# Substitutions in a minibinder against a metal-dependent hydrolase

The binder covered a surface of the target, a metal-dependent hydrolase, made mostly of loops, where leucine and phenylalanine side chains lay among several lysines. All structures and binding effects described here were predicted by computation, and none was measured.

Target sequence: MTKLLYQGHGSYRLTANDGRVVYFDPYAGEGYDAPADLILVTHDHPDHNQIQLCAKKSSCRIITNVEALEGKKHNSFDLGGITIASVEAKNLLHSPKKCVGYIVGIDGIKIYGSGDTSKTKQMGTFAALKLDYAILCGDGKFNMGLKEAAECAELIGAKHNIIVHVKPGELFDHEKAERWEAPNKLIVEPGQEIVL

Starting binder, 88 residues: SEDLSPEEREERREELVDELLDGFLERLAENAEDDPDLSPENMPKIKELFKEIRPELIELADAEEDDLPEEAISYFWKALMNFLDENQ

Folding the sequences together gives this model.
């Protein structure tokens, strides 16, 4: 079964049906001892780039904003059937030249991980993709806040919407997440593993 | 360019820092009703914090770059998180 472990902050782990492991923006929480097949980093910032936390297979591929934006375009990758499409992201700390979001295709499931971002023009194109999950930031300090993230969830049109990166300095803030008014909202607690 | 005067370099560093600080305050104001960290009593305290950290951020800024360097962002982040932890 395809699984998502929410580790806290903007960090989570995907486990494919065949047992392959993908880490997204490693930094927070627990669950880094499963050897990675793939590590995704949205931007080179300390709360998203702690790659050394992850146990790694010798074959582990690491994709960061550098590879994702190589050639001044949003690149795509296919690693044995796990597909990664880099998409636009921008926030107060980094221009769009230095950060990305990712759309991950895994076991027939399509997952948008926004990374740290405000609303982007490209989000208007995502409804046609029929995403299964949108995992959106919502701190309202460096990135979009709850209201803007709810607008983005509506625009993106994913089947389920998960909010992360809710309170700077904390793994999560359940009360703030409960106030988020996204359609088909799914609240995942740090340390919780769900079947996608 | 390669020929910025010392005054022009200082102005550029100030611009980079003020874009971050002012942009951050604007975003907090936009999200005030949904975030308890942004209560009316906390906004003046955050502004005062920003006045206190501004000189160090300017010293860390690089006039030759489009964005603040990671060291400056880390300093800003640590200062802000310590403040929020101590005031929440």

Mutant 1. Arg27Gln, in the binder's first helix, improved predicted binding and became the running best. The starting design could not be placed reliably on the target, whereas this mutant could, with Gln27 hydrogen bonding to the backbone of target Lys141. A shorter, neutral side chain may have suited this lysine-bearing loop better than arginine.

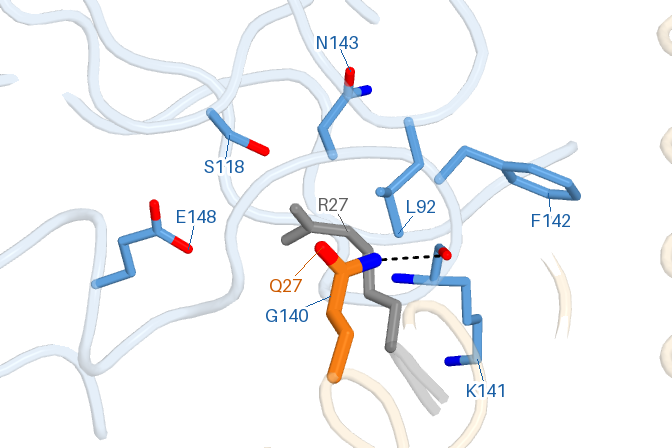
Arg27Gln, with the old side chain gray, the new one orange, and target residues including Lys141 and Glu148 blue. The close-ups each come from a single predicted structure, whose polar contacts are dashed; the text follows the consensus of the predictions, so the two can differ.

Mutant 2. The loop substitutions Asp35Pro and Asp37Leu greatly reduced predicted binding and were discarded. Asp35 had formed salt bridges with target Lys141 and Lys176, and Asp37 with Lys141. The mutant had no dependable placement, probably because the loop lost the negative charges that complemented these lysines, although proline could also have changed its shape.

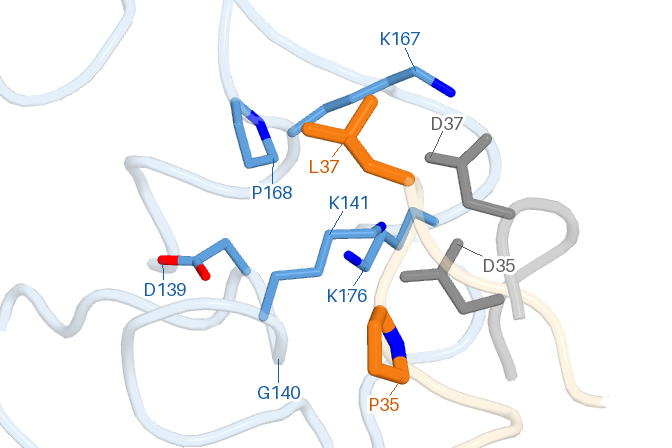
Asp35Pro and Asp37Leu laid onto the earlier pose, near target Lys141, Lys167 and Lys176.

Mutant 3. With Gln27Tyr and Leu80Phe, predicted affinity decreased sharply, and neither was kept. Gln27 had bonded to the backbone of target Lys141, while Leu80, in the binder's third helix, had rested against target Phe142. The new complex was too uncertain to show what either added ring did.

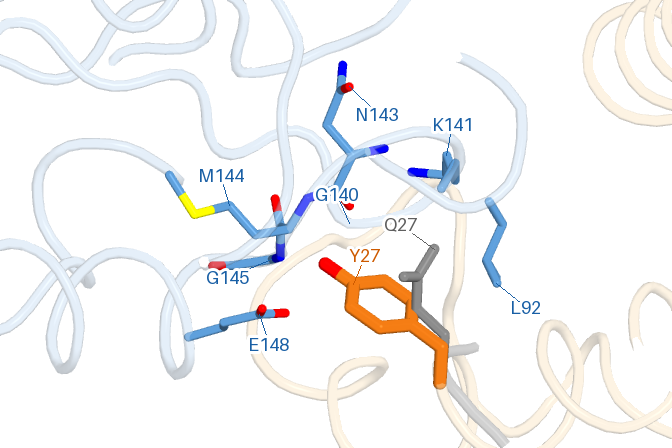
Gln27Tyr superimposed on the earlier pose, near target Leu92, Lys141 and Asn143.

Mutant 4. Leu20Met, in the first helix, left predicted binding essentially unchanged, so the running best stood. Leucine had packed against target Leu92, which methionine only grazed, and binder Glu70 lost its salt bridge to target Lys98. These losses were apparently tolerable.

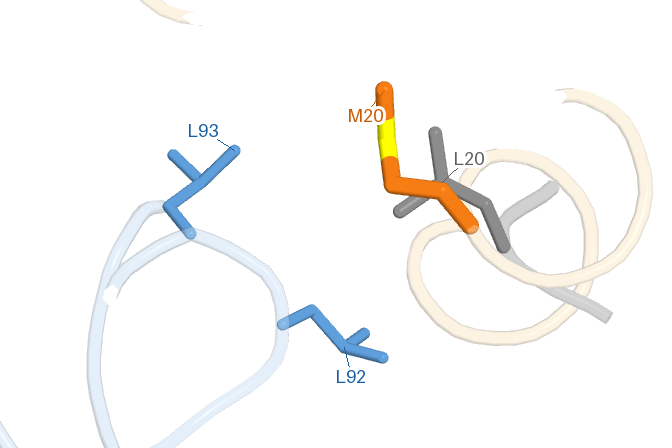
Leu20Met beside target Leu92 and Leu93.

Mutant 5. Pairing Leu20Tyr with Gly23Ile strongly reduced predicted binding, and both were dropped. Leu20 had leaned on target Leu92, and Gly23 had just brushed it. No reliable complex emerged, perhaps because the larger side chains left too little room between the first helix and that leucine.

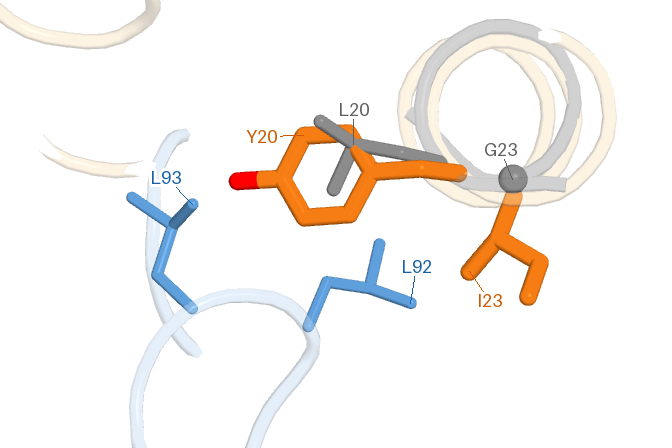
Leu20Tyr and Gly23Ile laid onto the earlier pose, beside target Leu92 and Leu93.

Mutant 6. Phe24Tyr in the first helix and Glu70Asp in the third decreased predicted affinity and were not retained. Phe24 had nestled against target Leu92, Leu93 and Phe142, whereas tyrosine lay against target Lys141 and hydrogen bonded to its backbone. Binder Gln27 switched its bond to the backbone of target Asn143, and binder Leu28 and Leu38 lost their packing with Lys141. Since Asp70 kept the salt bridge to target Lys98, lost hydrophobic contact seemed the likelier cause.

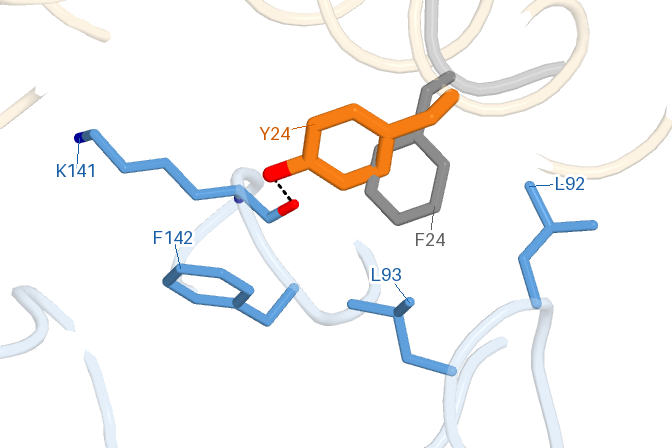
Phe24Tyr among target Leu92, Leu93, Lys141 and Phe142.

Mutant 7. The first-helix neighbours Gln27Ile and Leu28Phe reduced predicted binding, leaving the running best in place. Ile27 traded the backbone hydrogen bond at target Lys141 for nonpolar contact with target Leu92. Phe28 met Lys141 as leucine had, but binder Leu38 no longer did, and binder Asp35 lost its salt bridge to target Lys176. The pair may have unsettled the binder's nearby loop.

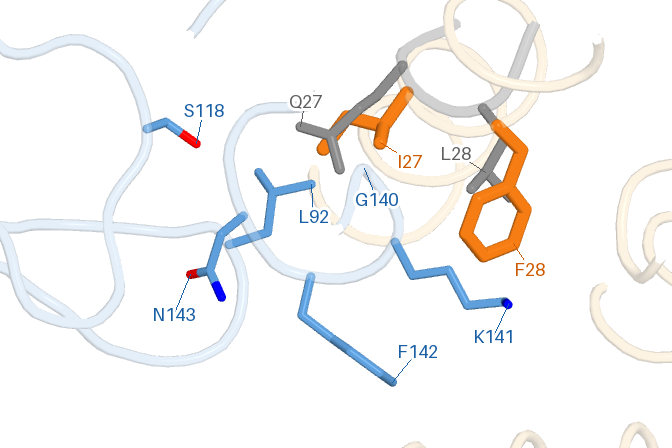
Gln27Ile and Leu28Phe near target Leu92, Lys141 and Asn143.

Mutant 8. Leu20Arg with Trp77Met increased predicted affinity, and both were carried forward. Arg20 still lay against target Leu92, as the hydrocarbon stem of an arginine can, and Met77, in the third helix, took over tryptophan's contact with target Phe142. Flexible methionine may have fitted more easily, but such similar contacts did not explain the gain or single out either substitution.

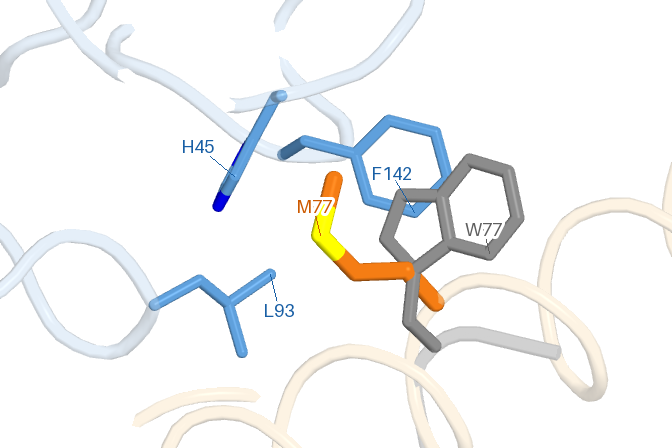
Trp77Met beside target His45, Leu93 and Phe142.

Mutant 9. When Leu38Phe and Met81Ser were combined, predicted binding was reduced, and the pair was set aside. In the binder's loop, Phe38 preserved leucine's contact with target Lys141. In the third helix, Met81 had reached target Phe142 and Pro168, while serine only skimmed Phe142. The small polar side chain plausibly left this hydrophobic patch uncovered, though its effect was not isolated.

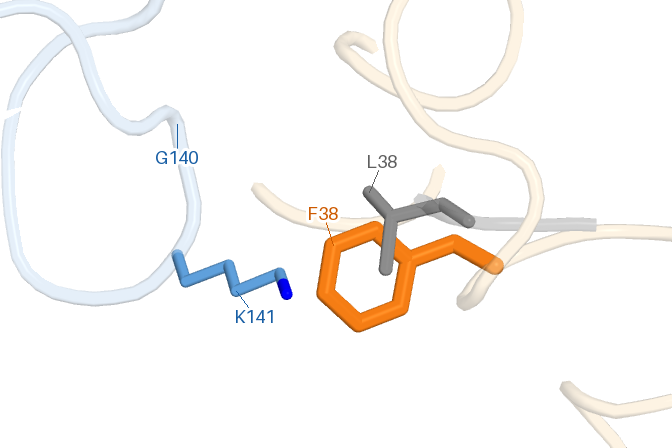
Leu38Phe beside target Gly140 and Lys141.

Mutant 10. Asp66Trp and Phe76Arg caused a large decrease in predicted affinity and were rejected. Loop residue Asp66 had made a salt bridge with target Lys97, and Phe76, in the third helix, had covered target Leu93. The mutant could not be positioned with any certainty, presumably because it gave up both a charge pair and a hydrophobic contact.

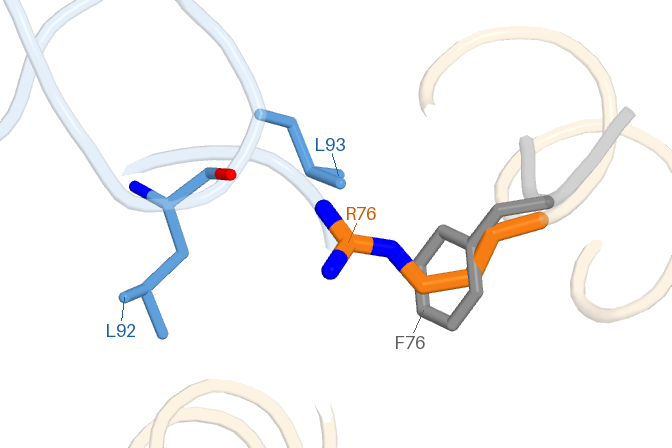
Phe76Arg superimposed on the earlier pose, beside target Leu92 and Leu93.

Mutant 11. Glu30Arg and Ile73Val together improved predicted binding, giving a new running best. Position 30, in the first helix, had no lasting contact with the target before or after. In the third helix, the smaller Val73 touched target Leu93 as isoleucine had. The contacts offered no explanation for the gain.

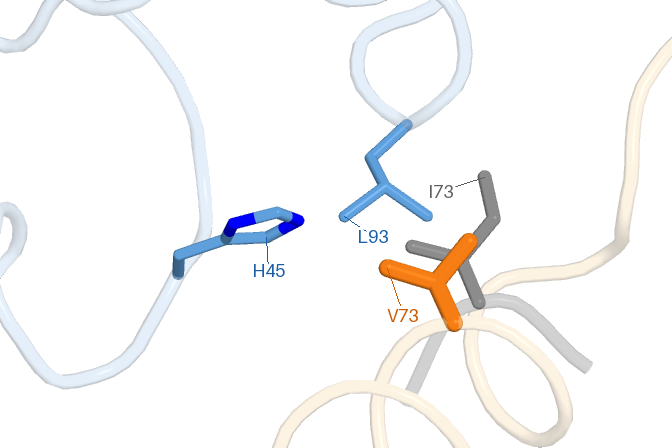
Ile73Val near target His45 and Leu93.

Mutant 12. With Phe24Lys and Leu80Phe, predicted affinity increased, and both joined the running best. Lys24 kept phenylalanine's packing against target Leu92 and Leu93 and added a hydrogen bond to the backbone of target Lys141. Its long nonpolar stem and polar tip apparently allowed both, whereas Tyr24 had gained the bond but lost the leucines. Phe80 retained target Phe142 and also reached Lys141. Elsewhere, binder Arg20 bonded to the backbone of target Leu92 and binder Leu84 met Phe142, while binder Val73 lost contact with Leu93. Neither substitution could be credited alone, but comparison with mutant 3 showed that Phe80 was acceptable in different company.

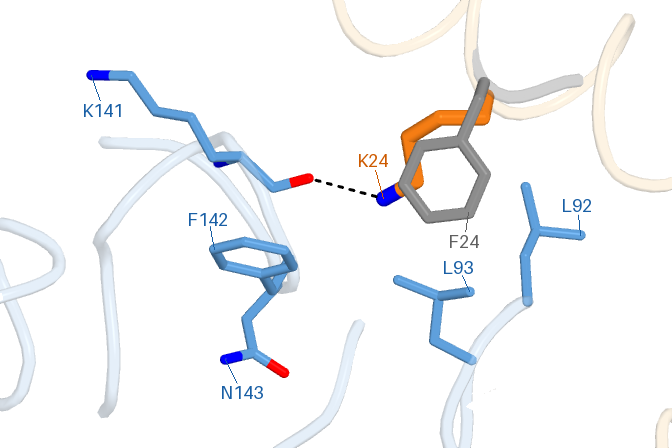
Phe24Lys among target Leu92, Leu93, Lys141 and Phe142.

Mutant 13. After Asp3Asn, predicted binding was about the same, and the substitution was not adopted. Neither side chain at this loop position near the binder's amino terminus engaged the target steadily. Binder Val73 regained its contact with target Leu93, to no evident benefit.

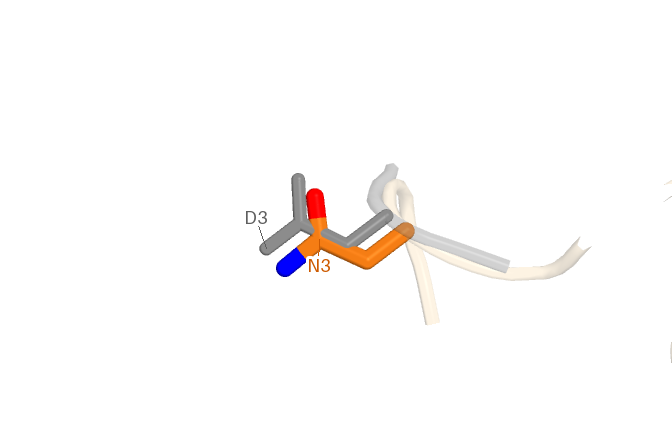
Asp3Asn, with no target residue close enough to be drawn.

Mutant 14. Asn31Leu, in the first helix, greatly reduced predicted binding, so asparagine stayed. It had hydrogen bonded to the backbone of target Gly140, and the mutant had no trustworthy placement. Leucine is similar in size but its side chain cannot form that bond, so this lone substitution suggested that Asn31 was an important anchor.

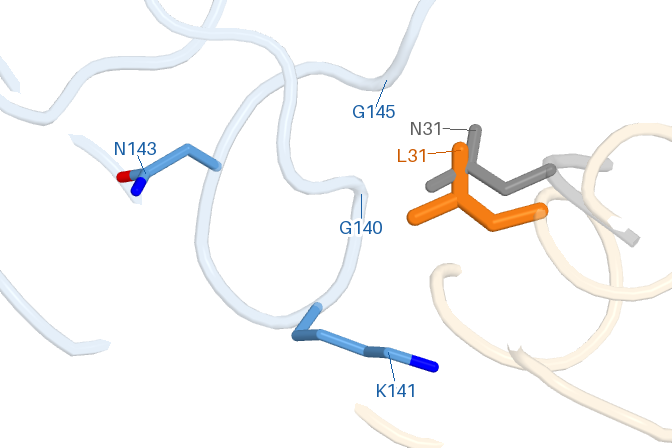
Asn31Leu laid onto the earlier pose, near target Gly140, Lys141 and Asn143.

Mutant 15. Leu38Ala with Glu70Trp decreased predicted affinity steeply, and neither was carried forward. Alanine scarcely reached target Lys141, against which leucine had packed, and binder Asp37 lost its salt bridge to that lysine. Glu70 had hydrogen bonded to target His45 and lain against target Lys98, whereas tryptophan rested on target His45 and Pro46. New contacts, from binder Asp34 to target Lys147 and binder Val73 to target Leu93, apparently could not offset the lost polar bonds and packing.

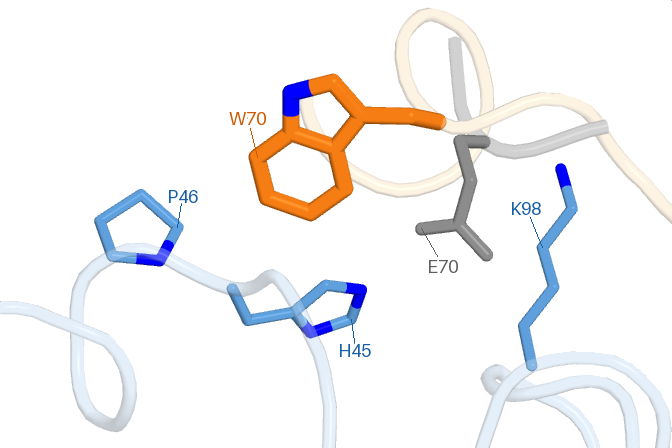
Glu70Trp beside target His45, Pro46 and Lys98.

Mutant 16. Combining Gln27Arg and Leu38Phe reduced predicted binding by a wide margin, and the running best stood. Gln27 had by now only brushed target Ser118, Asn143, Met144 and Glu148, whereas arginine formed a salt bridge with Glu148. Phe38 stayed against target Lys141. Binder Lys24 lost contact with target Leu93 as binder Val73 regained it, and binder Glu70 exchanged its hydrogen bond to target His45 for a salt bridge to target Lys98. The new charge pairs may have come at the cost of fit elsewhere.

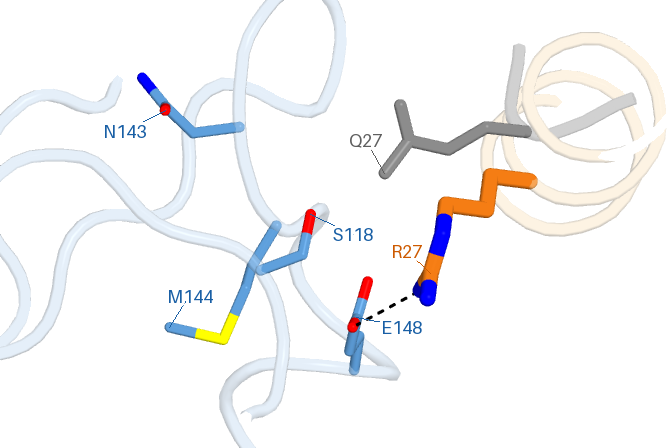
Gln27Arg near target Ser118, Asn143, Met144 and Glu148.

Mutant 17. Lys24Phe and Gln27Arg, both returns to starting residues, decreased predicted affinity and were discarded. Phe24 contacted target Leu92, Leu93, Lys141 and Phe142 but lacked lysine's backbone hydrogen bond, and binder Leu84 came away from Phe142. Arg27 gained a hydrogen bond to target Ser118 and a salt bridge to target Glu148. Again, a better-connected arginine was no guide to how the whole design fared.

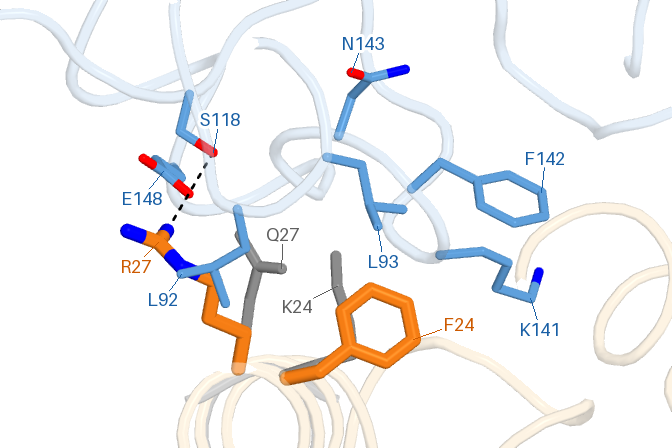
Lys24Phe and Gln27Arg near target Leu92, Ser118, Lys141 and Glu148.

Mutant 18. With the reversions Met77Trp and Phe80Leu, predicted binding was greatly reduced, and neither was kept. In the running best, Met77 had spanned target His45, Leu93 and Phe142, and Phe80 had met target Lys141 and Phe142. Both replacements packed against Phe142 alone. Binder Leu38 also lost Lys141 and binder Leu84 lost Phe142, suggesting that methionine and phenylalanine together seated the third helix more snugly.

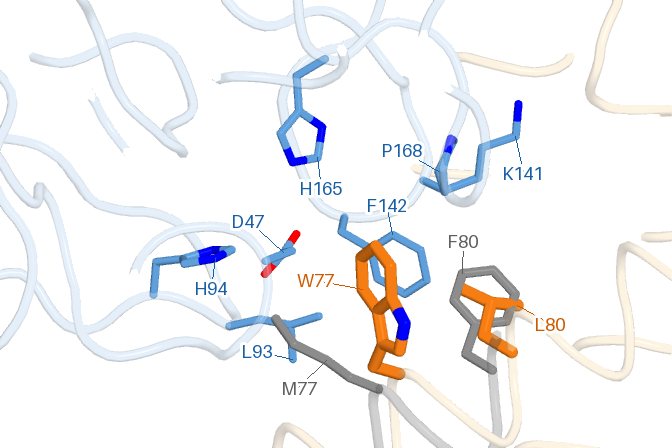
Met77Trp and Phe80Leu near target Leu93, Lys141, Phe142 and Pro168.

The best design overall was mutant 12, whose predicted binding was greatly improved over the start and whose interface was modelled with confidence. It carried Leu20Arg, Phe24Lys, Arg27Gln, Glu30Arg, Ile73Val, Trp77Met and Leu80Phe.

Final binder: SEDLSPEEREERREELVDERLDGKLEQLARNAEDDPDLSPENMPKIKELFKEIRPELIELADAEEDDLPEEAVSYFMKAFMNFLDENQ

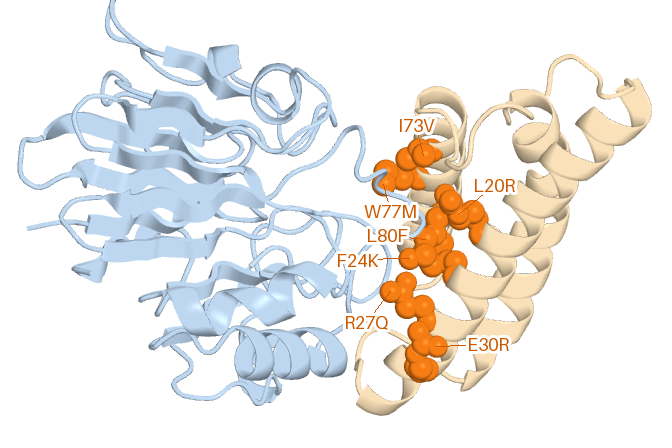
The final complex, with the target pale blue, the binder pale orange and side chains that differ from the start as orange spheres.

Against this target, the predictions favored a hydrophobic face on the binder's third helix. Phe76 covered target Leu93, flexible Met77 reached from there to target Phe142, and binder Phe80, Met81 and Leu84 gathered around Phe142, the last two also touching target Pro168. In the first helix, they favored side chains able to hydrogen bond to the target's loop backbone: binder Asn31 to Gly140, Lys24 to Lys141 and Arg20 to Leu92. The lysine and arginine were also long enough to pack against target Leu92.

Around this core, the predictions favored acidic residues facing the target's lysines. Binder Asp35 and Asp37 paired with target Lys141 and Lys176, and binder Glu65 with target Lys97. Binder Glu70 lay by target His45 and Lys98, and binder Leu38 rested against Lys141. Neutral glutamine was preferred at binder position 27, where every mutant that replaced it fared worse, though each carried a second substitution.

The clearest thing to avoid was losing the polar side chain of binder Asn31. Paired substitutions also argued, less directly, against removing the binder's loop acids, adding bulk at positions 20 and 23 together, putting polar residues at 76 or 81, replacing Leu38 or Glu70, and gaining a salt bridge or hydrogen bond at the expense of packing on the target's hydrophobic patch.